Interviewer: The target is pyrin, with this sequence: MAKTPSDHLLSTLEELVPYDFEKFKFKLQNTSVQKEHSRIPRSQIQRARPVKMATLLVTYYGEEYAVQLTLQVLRAINQRLLAEELHRAAIQGHWRHLAQG

The starting nanobody, numbered sequentially along its chain, is: QVQLQESGGGLVQAGGSLRLSCAASGQGVSLYNVGWFRQAPGKEREFVALILSIGYTTYYADSVQGRFTISRDNAETTVYLQMNSLKPEDTAVYYCAAQKSPYGSSRGNTVYWGQGTQVTVSS

The predicted pose of the binder on its target:
């Protein structure tokens, strides 16, 4: 079974060492979101471990925007290699799914 | 809107080579990621190769890695698929498709498809 965007998000967030995961959460709280989406409440972000964070991102933003937002935040906290890895996995998965319909 | 036209298909012996072209026309075509898919009779359509509109980053299905090369001529808005060391199992209708990145700032994710070009690889 192919990995979902949710799976890619979790893998990516789990690779952040604790300090960088805290930076990710801080930057996420201070990143603008598109107007049709409600922001994840700050208290939920602060309490989240990587599994919960991946779930929150997908729940609030849907798979596509969750990946876009995560890429934006990773780049802003100077995690460019990890952002490139997430983007590669997500876009490959996306294009494989285009084959099916 | 974008229009795609494939060409370059045909009959070739196993071990041979073919070069497919996907000519794109329309507004903003240079901003689109372009990929190739293929569908053999009785099988599901499958991903073959992808080239991103920026950075020339390429991706390939495992079954074609090392044998196929996707490339892009931005000046002519044409994407090529060079197919080397062809095998009978590469026989299929090959389609090109174009789409802006779903992970960028664009909200529209319309996928444009070509009509397909037949590739037949004989033993």
């Amino acid at each position: 079974m192919a990995k979902t965007p949710s799976d890619h998000l979790l893998s990516t967030l789990e690779e952040l060492v604790p300090y960088d995961f805290e930076k990710f959460k801080f930057k996420l709280q201070n990143t603008s979101v598109q107007k049709e989406h409600s922001r994840i409440p700050r208290s939920q972000i602060q309490r989240a471990r990587p599994v919960k964070m991946a779930t929150l991102l997908v729940t609030y933003y849907g798979e596509e925007y969750a990946v876009q937002l995560t890429l934006q935040v990773l780049r802003a906290i100077n995690q460019r290699l990890l952002a490139e890895e997430l983007h590669r996995a997500a876009i490959q998965g996306h294009w494989r799914h285009l084959a099916q319909g | 809107q974008v229009q795609l036209q494939e060409s370059g298909g045909g009959l070739v012996q196993a071990g041979g080579s073919l070069r497919l072209s996907c000519a794109a026309s329309g507004q903003g075509v240079s901003l689109y990621n372009v990929g190739w898919f293929r569908q053999a009779p009785g099988k599901e359509r499958e991903f073959v190769a992808l080239i991103l509109s920026i950075g020339y980053t390429t991706y390939y299905a495992d079954s074609v890695q090392g044998r196929f090369t996707i490339s892009r001529d931005n000046a002519e808005t044409t994407v090529y698929l060079q197919m080397n060391s062809l095998k009978p199992e590469d026989t299929a209708v090959y389609y090109c498709a174009a789409q802006k990145s779903p992970y960028g700032s664009s909200r529209g994710n319309t996928v444009y498809w070509g009509q397909g070009t037949q590739v037949t690889v004989s033993s």

Designer: Every structure and binding outcome here is computed, not measured.

Interviewer: The binder's N109, in CDR3, only grazes the target's E64. Would ordering N109K give me a better binder?

Designer: No, a predicted equivalent, so the starting design stays. The lysine finds no steady partner, and the binder's G104 loses its backbone hydrogen bond to the target's Q68.

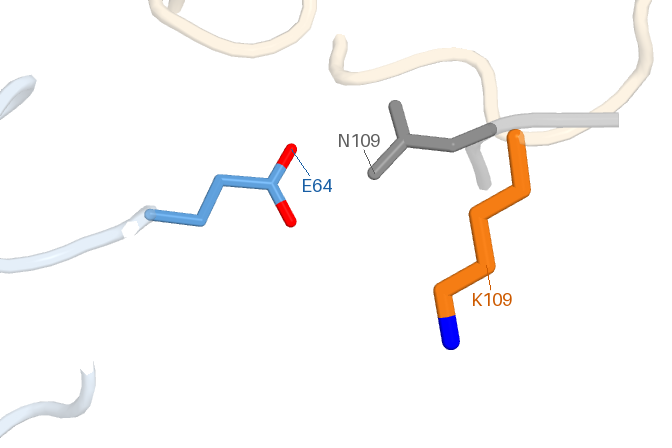
N109K near the target's E64, with the old side chain gray, the new one orange and target residues blue. In every panel, a dashed line is a polar contact in that particular model; the text goes by what most predictions agree on, which may be fewer bonds.

Interviewer: R107, also in CDR3, forms a salt bridge with the target's E36. What does R107Y do to the strength of the complex?

Designer: It weakens it in the prediction. Tyrosine makes no lasting contact, and a neutral ring may suit this spot less than a flexible, positive side chain.

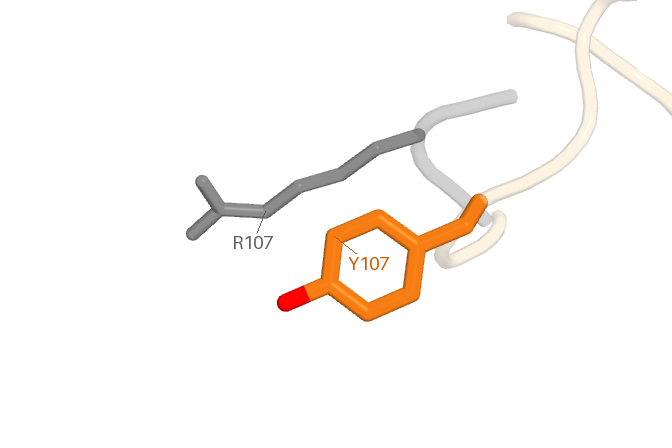
R107Y, with the old binder laid onto the new pose and no target residue close enough to draw.

Interviewer: CDR3's S101 brushes the target's H87 and I91. What do you predict for S101E?

Designer: Complex formation is predicted to be strongly favoured, making this the best design so far. Glutamate lies against H87 and hydrogen bonds to it, while the binder's Y103 gains contact with the target's L71. The longer side chain probably bridges a gap that serine cannot.

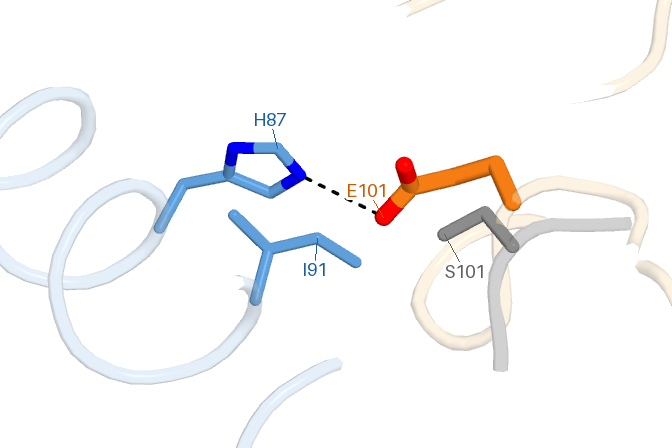
S101E with the target's H87 and I91.

Interviewer: Next door, P102 rests on the target's I91 and H94. P102Y: good idea or bad idea?

Designer: Bad idea; predicted binding drops sharply. Tyrosine merely skims the target's Q68, and the binder's E101 loses its hold on H87. Proline's rigid ring may be keeping this loop in shape.

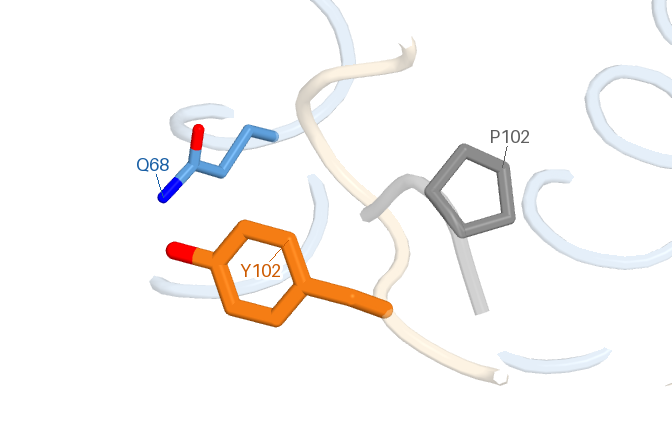
P102Y near the target's Q68, with the old binder laid onto the new pose.

Interviewer: V111, late in CDR3, sits against the target's L98. Would V111I give me a better binder?

Designer: No, an equivalent one in the model, so valine stays. Isoleucine meets the same leucine, and either branched hydrophobic side chain seems to serve.

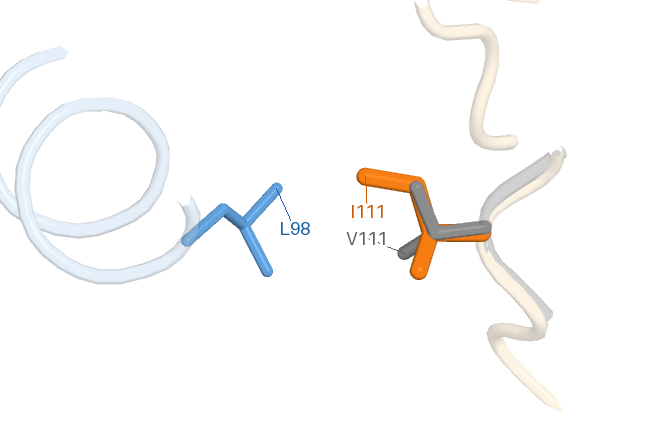
V111I with the target's L98.

Interviewer: With E101 present, the binder's N109 hydrogen bonds to the target's E64. What does N109K do to the complex now?

Designer: Nothing notable is predicted, so it isn't kept. Lysine gives up that bond and only grazes E64, apparently gaining little from the opposite charge.

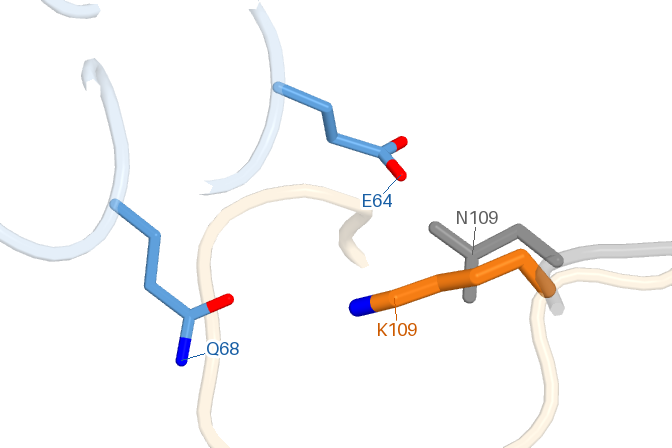
N109K with the target's E64 and Q68.

Interviewer: Back to the binder's R107 and its salt bridge with the target's E36. What is the prediction for R107K?

Designer: Complex formation is predicted to be about unaffected, and arginine stays. Lysine loses the bridge too, so that pairing seems dispensable. Since tyrosine fares worse, charge or flexibility may matter more.

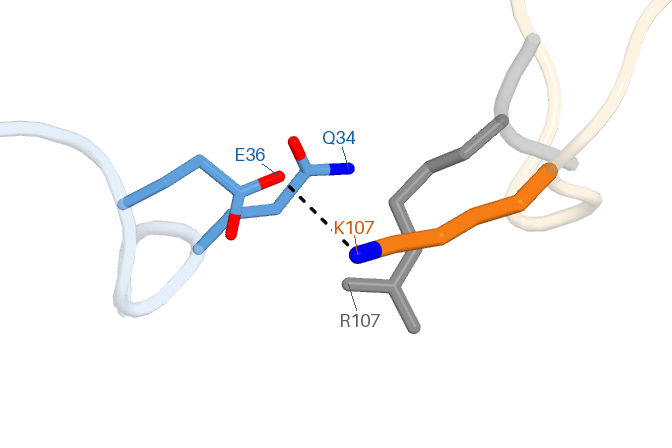
R107K with the target's Q34 and E36.

Interviewer: In CDR3, E101 holds the target's H87, and G104's backbone bonds to Q68. Y103 spreads over the target's E64, V67, Q68, L71, H87, A90 and I91, and hydrogen bonds to A90's backbone. Are E101S, Y103L and G104P together a good idea?

Designer: A bad one; computed binding falls steeply. Serine lets go of H87, and leucine keeps only H87, A90 and I91. Proline retains the Q68 bond and adds contact with the target's E64 and H94. Reversing S101E and shrinking the aromatic side chain could both hurt, but this variant can't separate them.

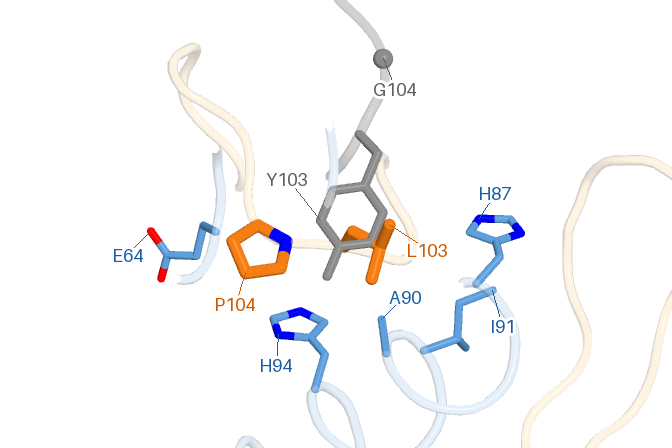
Y103L and G104P with the target's E64, H87, A90, I91 and H94, the old binder laid onto the new pose.

Interviewer: Would P102S, replacing the binder's proline against the target's I91 and H94, be worth ordering?

Designer: No, it is predicted to be a much worse binder. Serine makes no steady contact, and the neighbouring E101 no longer lies against the target's H87. With both a small and a large replacement failing, proline probably supports this version of the loop.

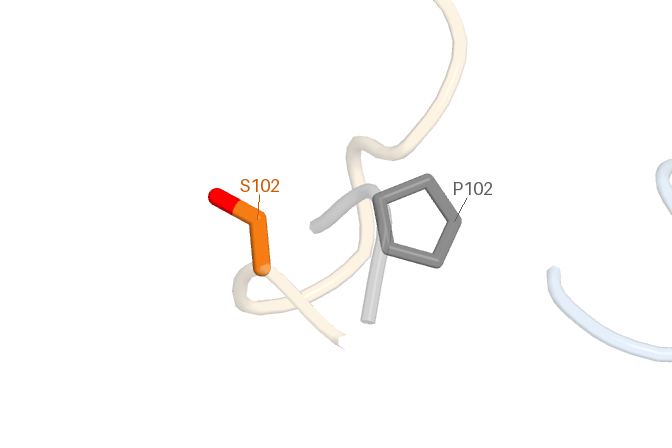
P102S, with the old binder laid onto the new pose and no target residue within drawing range.

Interviewer: In CDR3, Q99 hydrogen bonds to the target's H94 and touches W95, Y103 covers the patch around V67 and I91, and V111 meets L98. What do Q99V, Y103K and V111S together do to the complex?

Designer: They weaken it greatly in the prediction, leaving no reliable pose to read contacts from. Removing a hydrogen-bonding group, charging a largely hydrophobic contact and making another polar are all plausible causes.

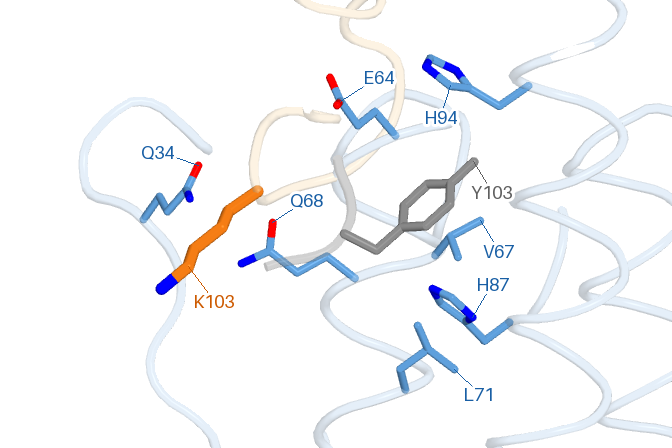
Y103K laid onto the earlier design's pose, with the target's Q34, E64, V67, Q68, L71, H87 and H94.

Interviewer: In CDR2, L50 leans on the target's W95. Predict the outcome of L50A.

Designer: Complex formation is predicted to be disfavoured. Alanine still touches W95 but presumably fills the space less well. The binder's Y60 also loses a backbone hydrogen bond to the target's R96.

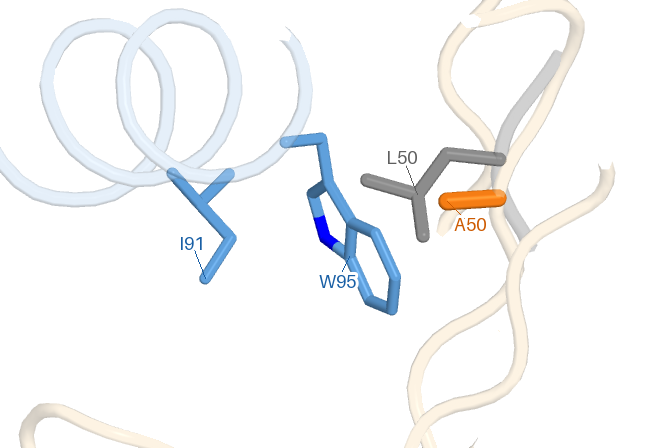
L50A with the target's I91 and W95.

Interviewer: In CDR3, P102 contacts the target's I91 and H94, G104's backbone bonds to Q68, and S105 brushes Q68. P102Y, G104S and S105G together: good or bad?

Designer: Good; predicted affinity rises, and this becomes the best design so far. Y102 settles against the target's E64 and H94. S104 only skims Q68, and G105 takes over the backbone bond, though the binder's Y103 loses its Q68 contact and its bond to A90. P102Y alone fares far worse, so moving the glycine may let the loop accommodate the ring. Neither of the other mutations is tested alone.

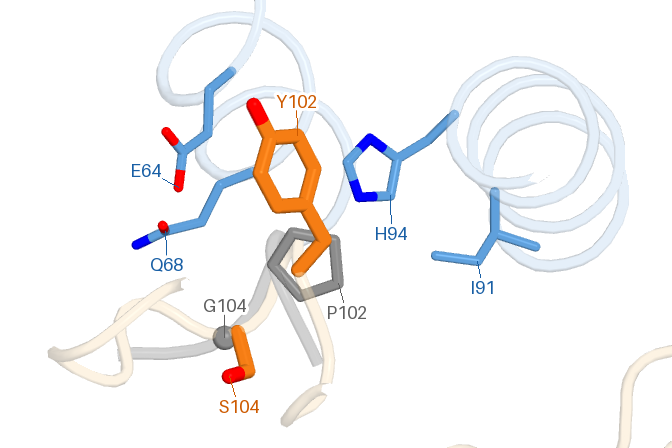
P102Y and G104S with the target's E64, Q68, I91 and H94.

Interviewer: In CDR2, L52 grazes the target's H87 and I91, and Y59 lies on R88, I91 and Q92. CDR3's G105 has that bond to Q68. Should I order L52D, Y59F and G105A together?

Designer: No, that variant is predicted to bind far worse. Phenylalanine keeps tyrosine's contacts, but aspartate finds no steady partner and alanine loses the Q68 bond. The binder's E101 leaves H87 and ends up near the target's E64, a like charge. The loop seems to shift, though no single mutation can be blamed.

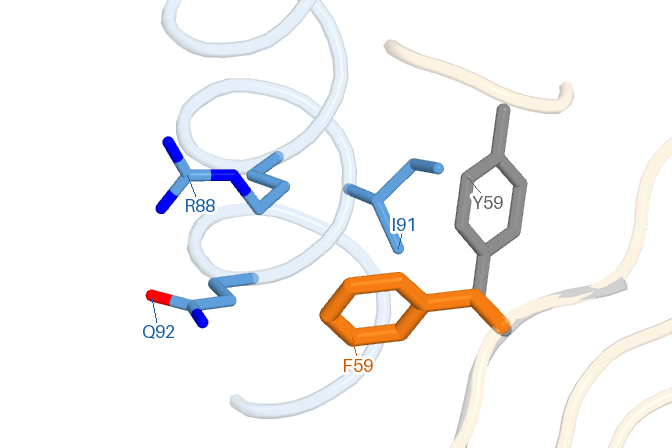
Y59F with the target's R88, I91 and Q92, the old binder laid onto the new pose.

Interviewer: In the remodelled CDR3, N109 still hydrogen bonds to the target's E64. What does N109K do to the complex here?

Designer: It strengthens it in the prediction, giving a new best design so far. Lysine now forms a salt bridge with E64, although the binder's G105 loses its bond to Q68. The altered loop probably brings the charges together, which would explain why the same mutation makes no difference in the earlier designs.

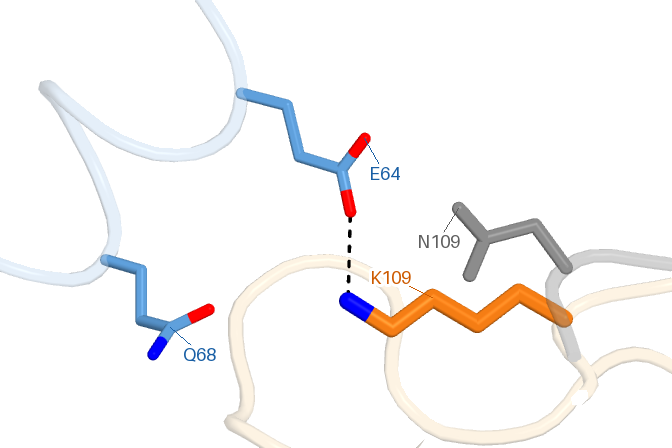
N109K in the remodelled loop, with the target's E64 and Q68.

Interviewer: Return to the binder's L50, against the target's W95. What do you expect from L50Y?

Designer: Complex formation is predicted to be heavily disfavoured, and no trustworthy pose emerges. Tyrosine may simply be too bulky beside the tryptophan.

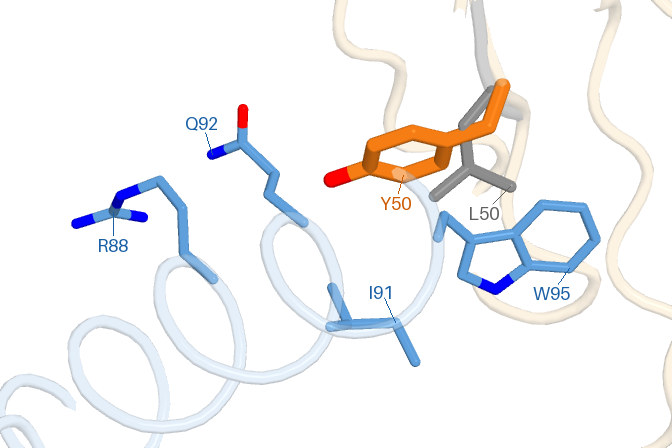
L50Y laid onto the earlier design's pose, with the target's R88, I91, Q92 and W95.

Interviewer: And L50F, at that same contact with W95: good idea or bad?

Designer: Bad; modelled binding drops a long way, even though phenylalanine reaches the target's I91 and Q92 as well as W95. More contact need not mean a better fit. Alanine and both aromatics lose to leucine, suggesting that its size and shape suit the site.

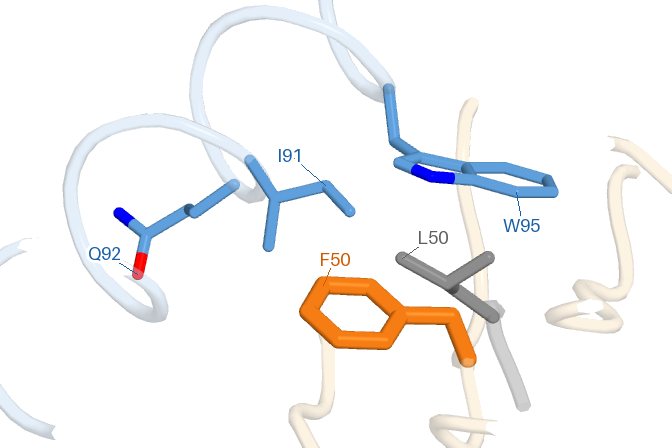
L50F with the target's I91, Q92 and W95.

Interviewer: CDR2's L52 makes only glancing contact with the target's H87 and I91. Would L52G give me a better binder?

Designer: No, a far worse one by prediction, with no dependable pose. Such light contacts don't explain the loss. Leucine may support the binder's own loops, or glycine may loosen CDR2 too much.

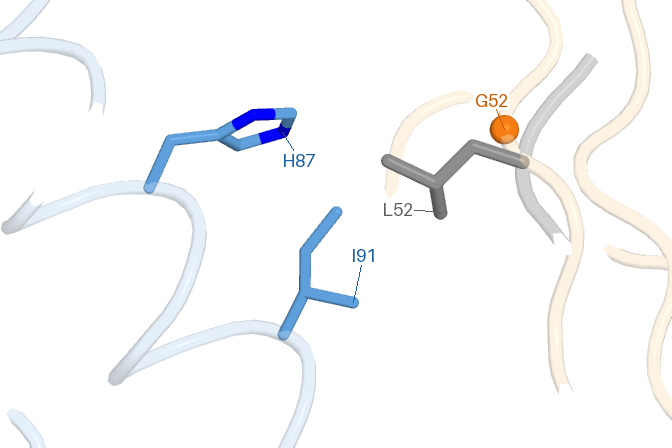
L52G with the target's H87 and I91.

Interviewer: Which design comes out best overall?

Designer: The one carrying S101E, P102Y, G104S, S105G and N109K. It is predicted to bind far better than the start, with a confidently modelled interface: QVQLQESGGGLVQAGGSLRLSCAASGQGVSLYNVGWFRQAPGKEREFVALILSIGYTTYYADSVQGRFTISRDNAETTVYLQMNSLKPEDTAVYYCAAQKEYYSGSRGKTVYWGQGTQVTVSS

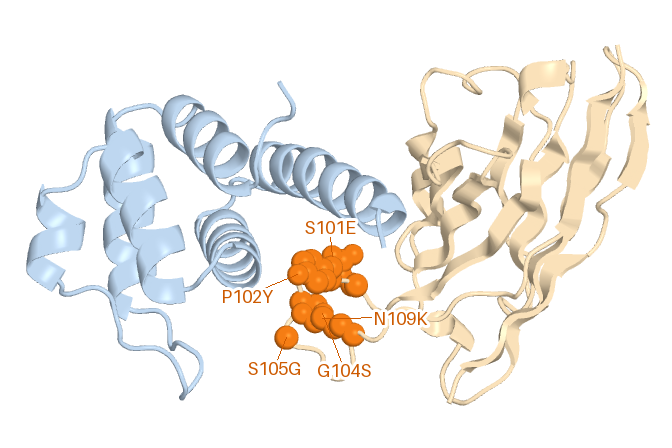
The final complex, with the target pale blue, the binder pale orange and side chains that differ from the start as orange spheres.

Interviewer: So what does this target want from a binder?

Designer: The predictions favour a snug, largely hydrophobic cover for its helical stretch around W95, L98 and A99. The binder supplies that through framework F37 and F47, leucine at 50, and valine or isoleucine at 111. Its N33 and Q99 also touch W95, with Q99 hydrogen bonding to the target's H94. The binder's R45 bonds to A99's backbone, and its aromatic Y59 covers R88, I91 and Q92.

In CDR3, they favour glutamate at 101 for the target's H87, and tyrosine at 103 across V67, A90 and I91. Tyrosine at 102 and lysine at 109 both engage the target's E64, but are favoured only alongside S104 and G105. They disfavour shrinking the binder's L50 or making it aromatic, putting glycine at 52 or tyrosine at 107, and replacing P102 on its own.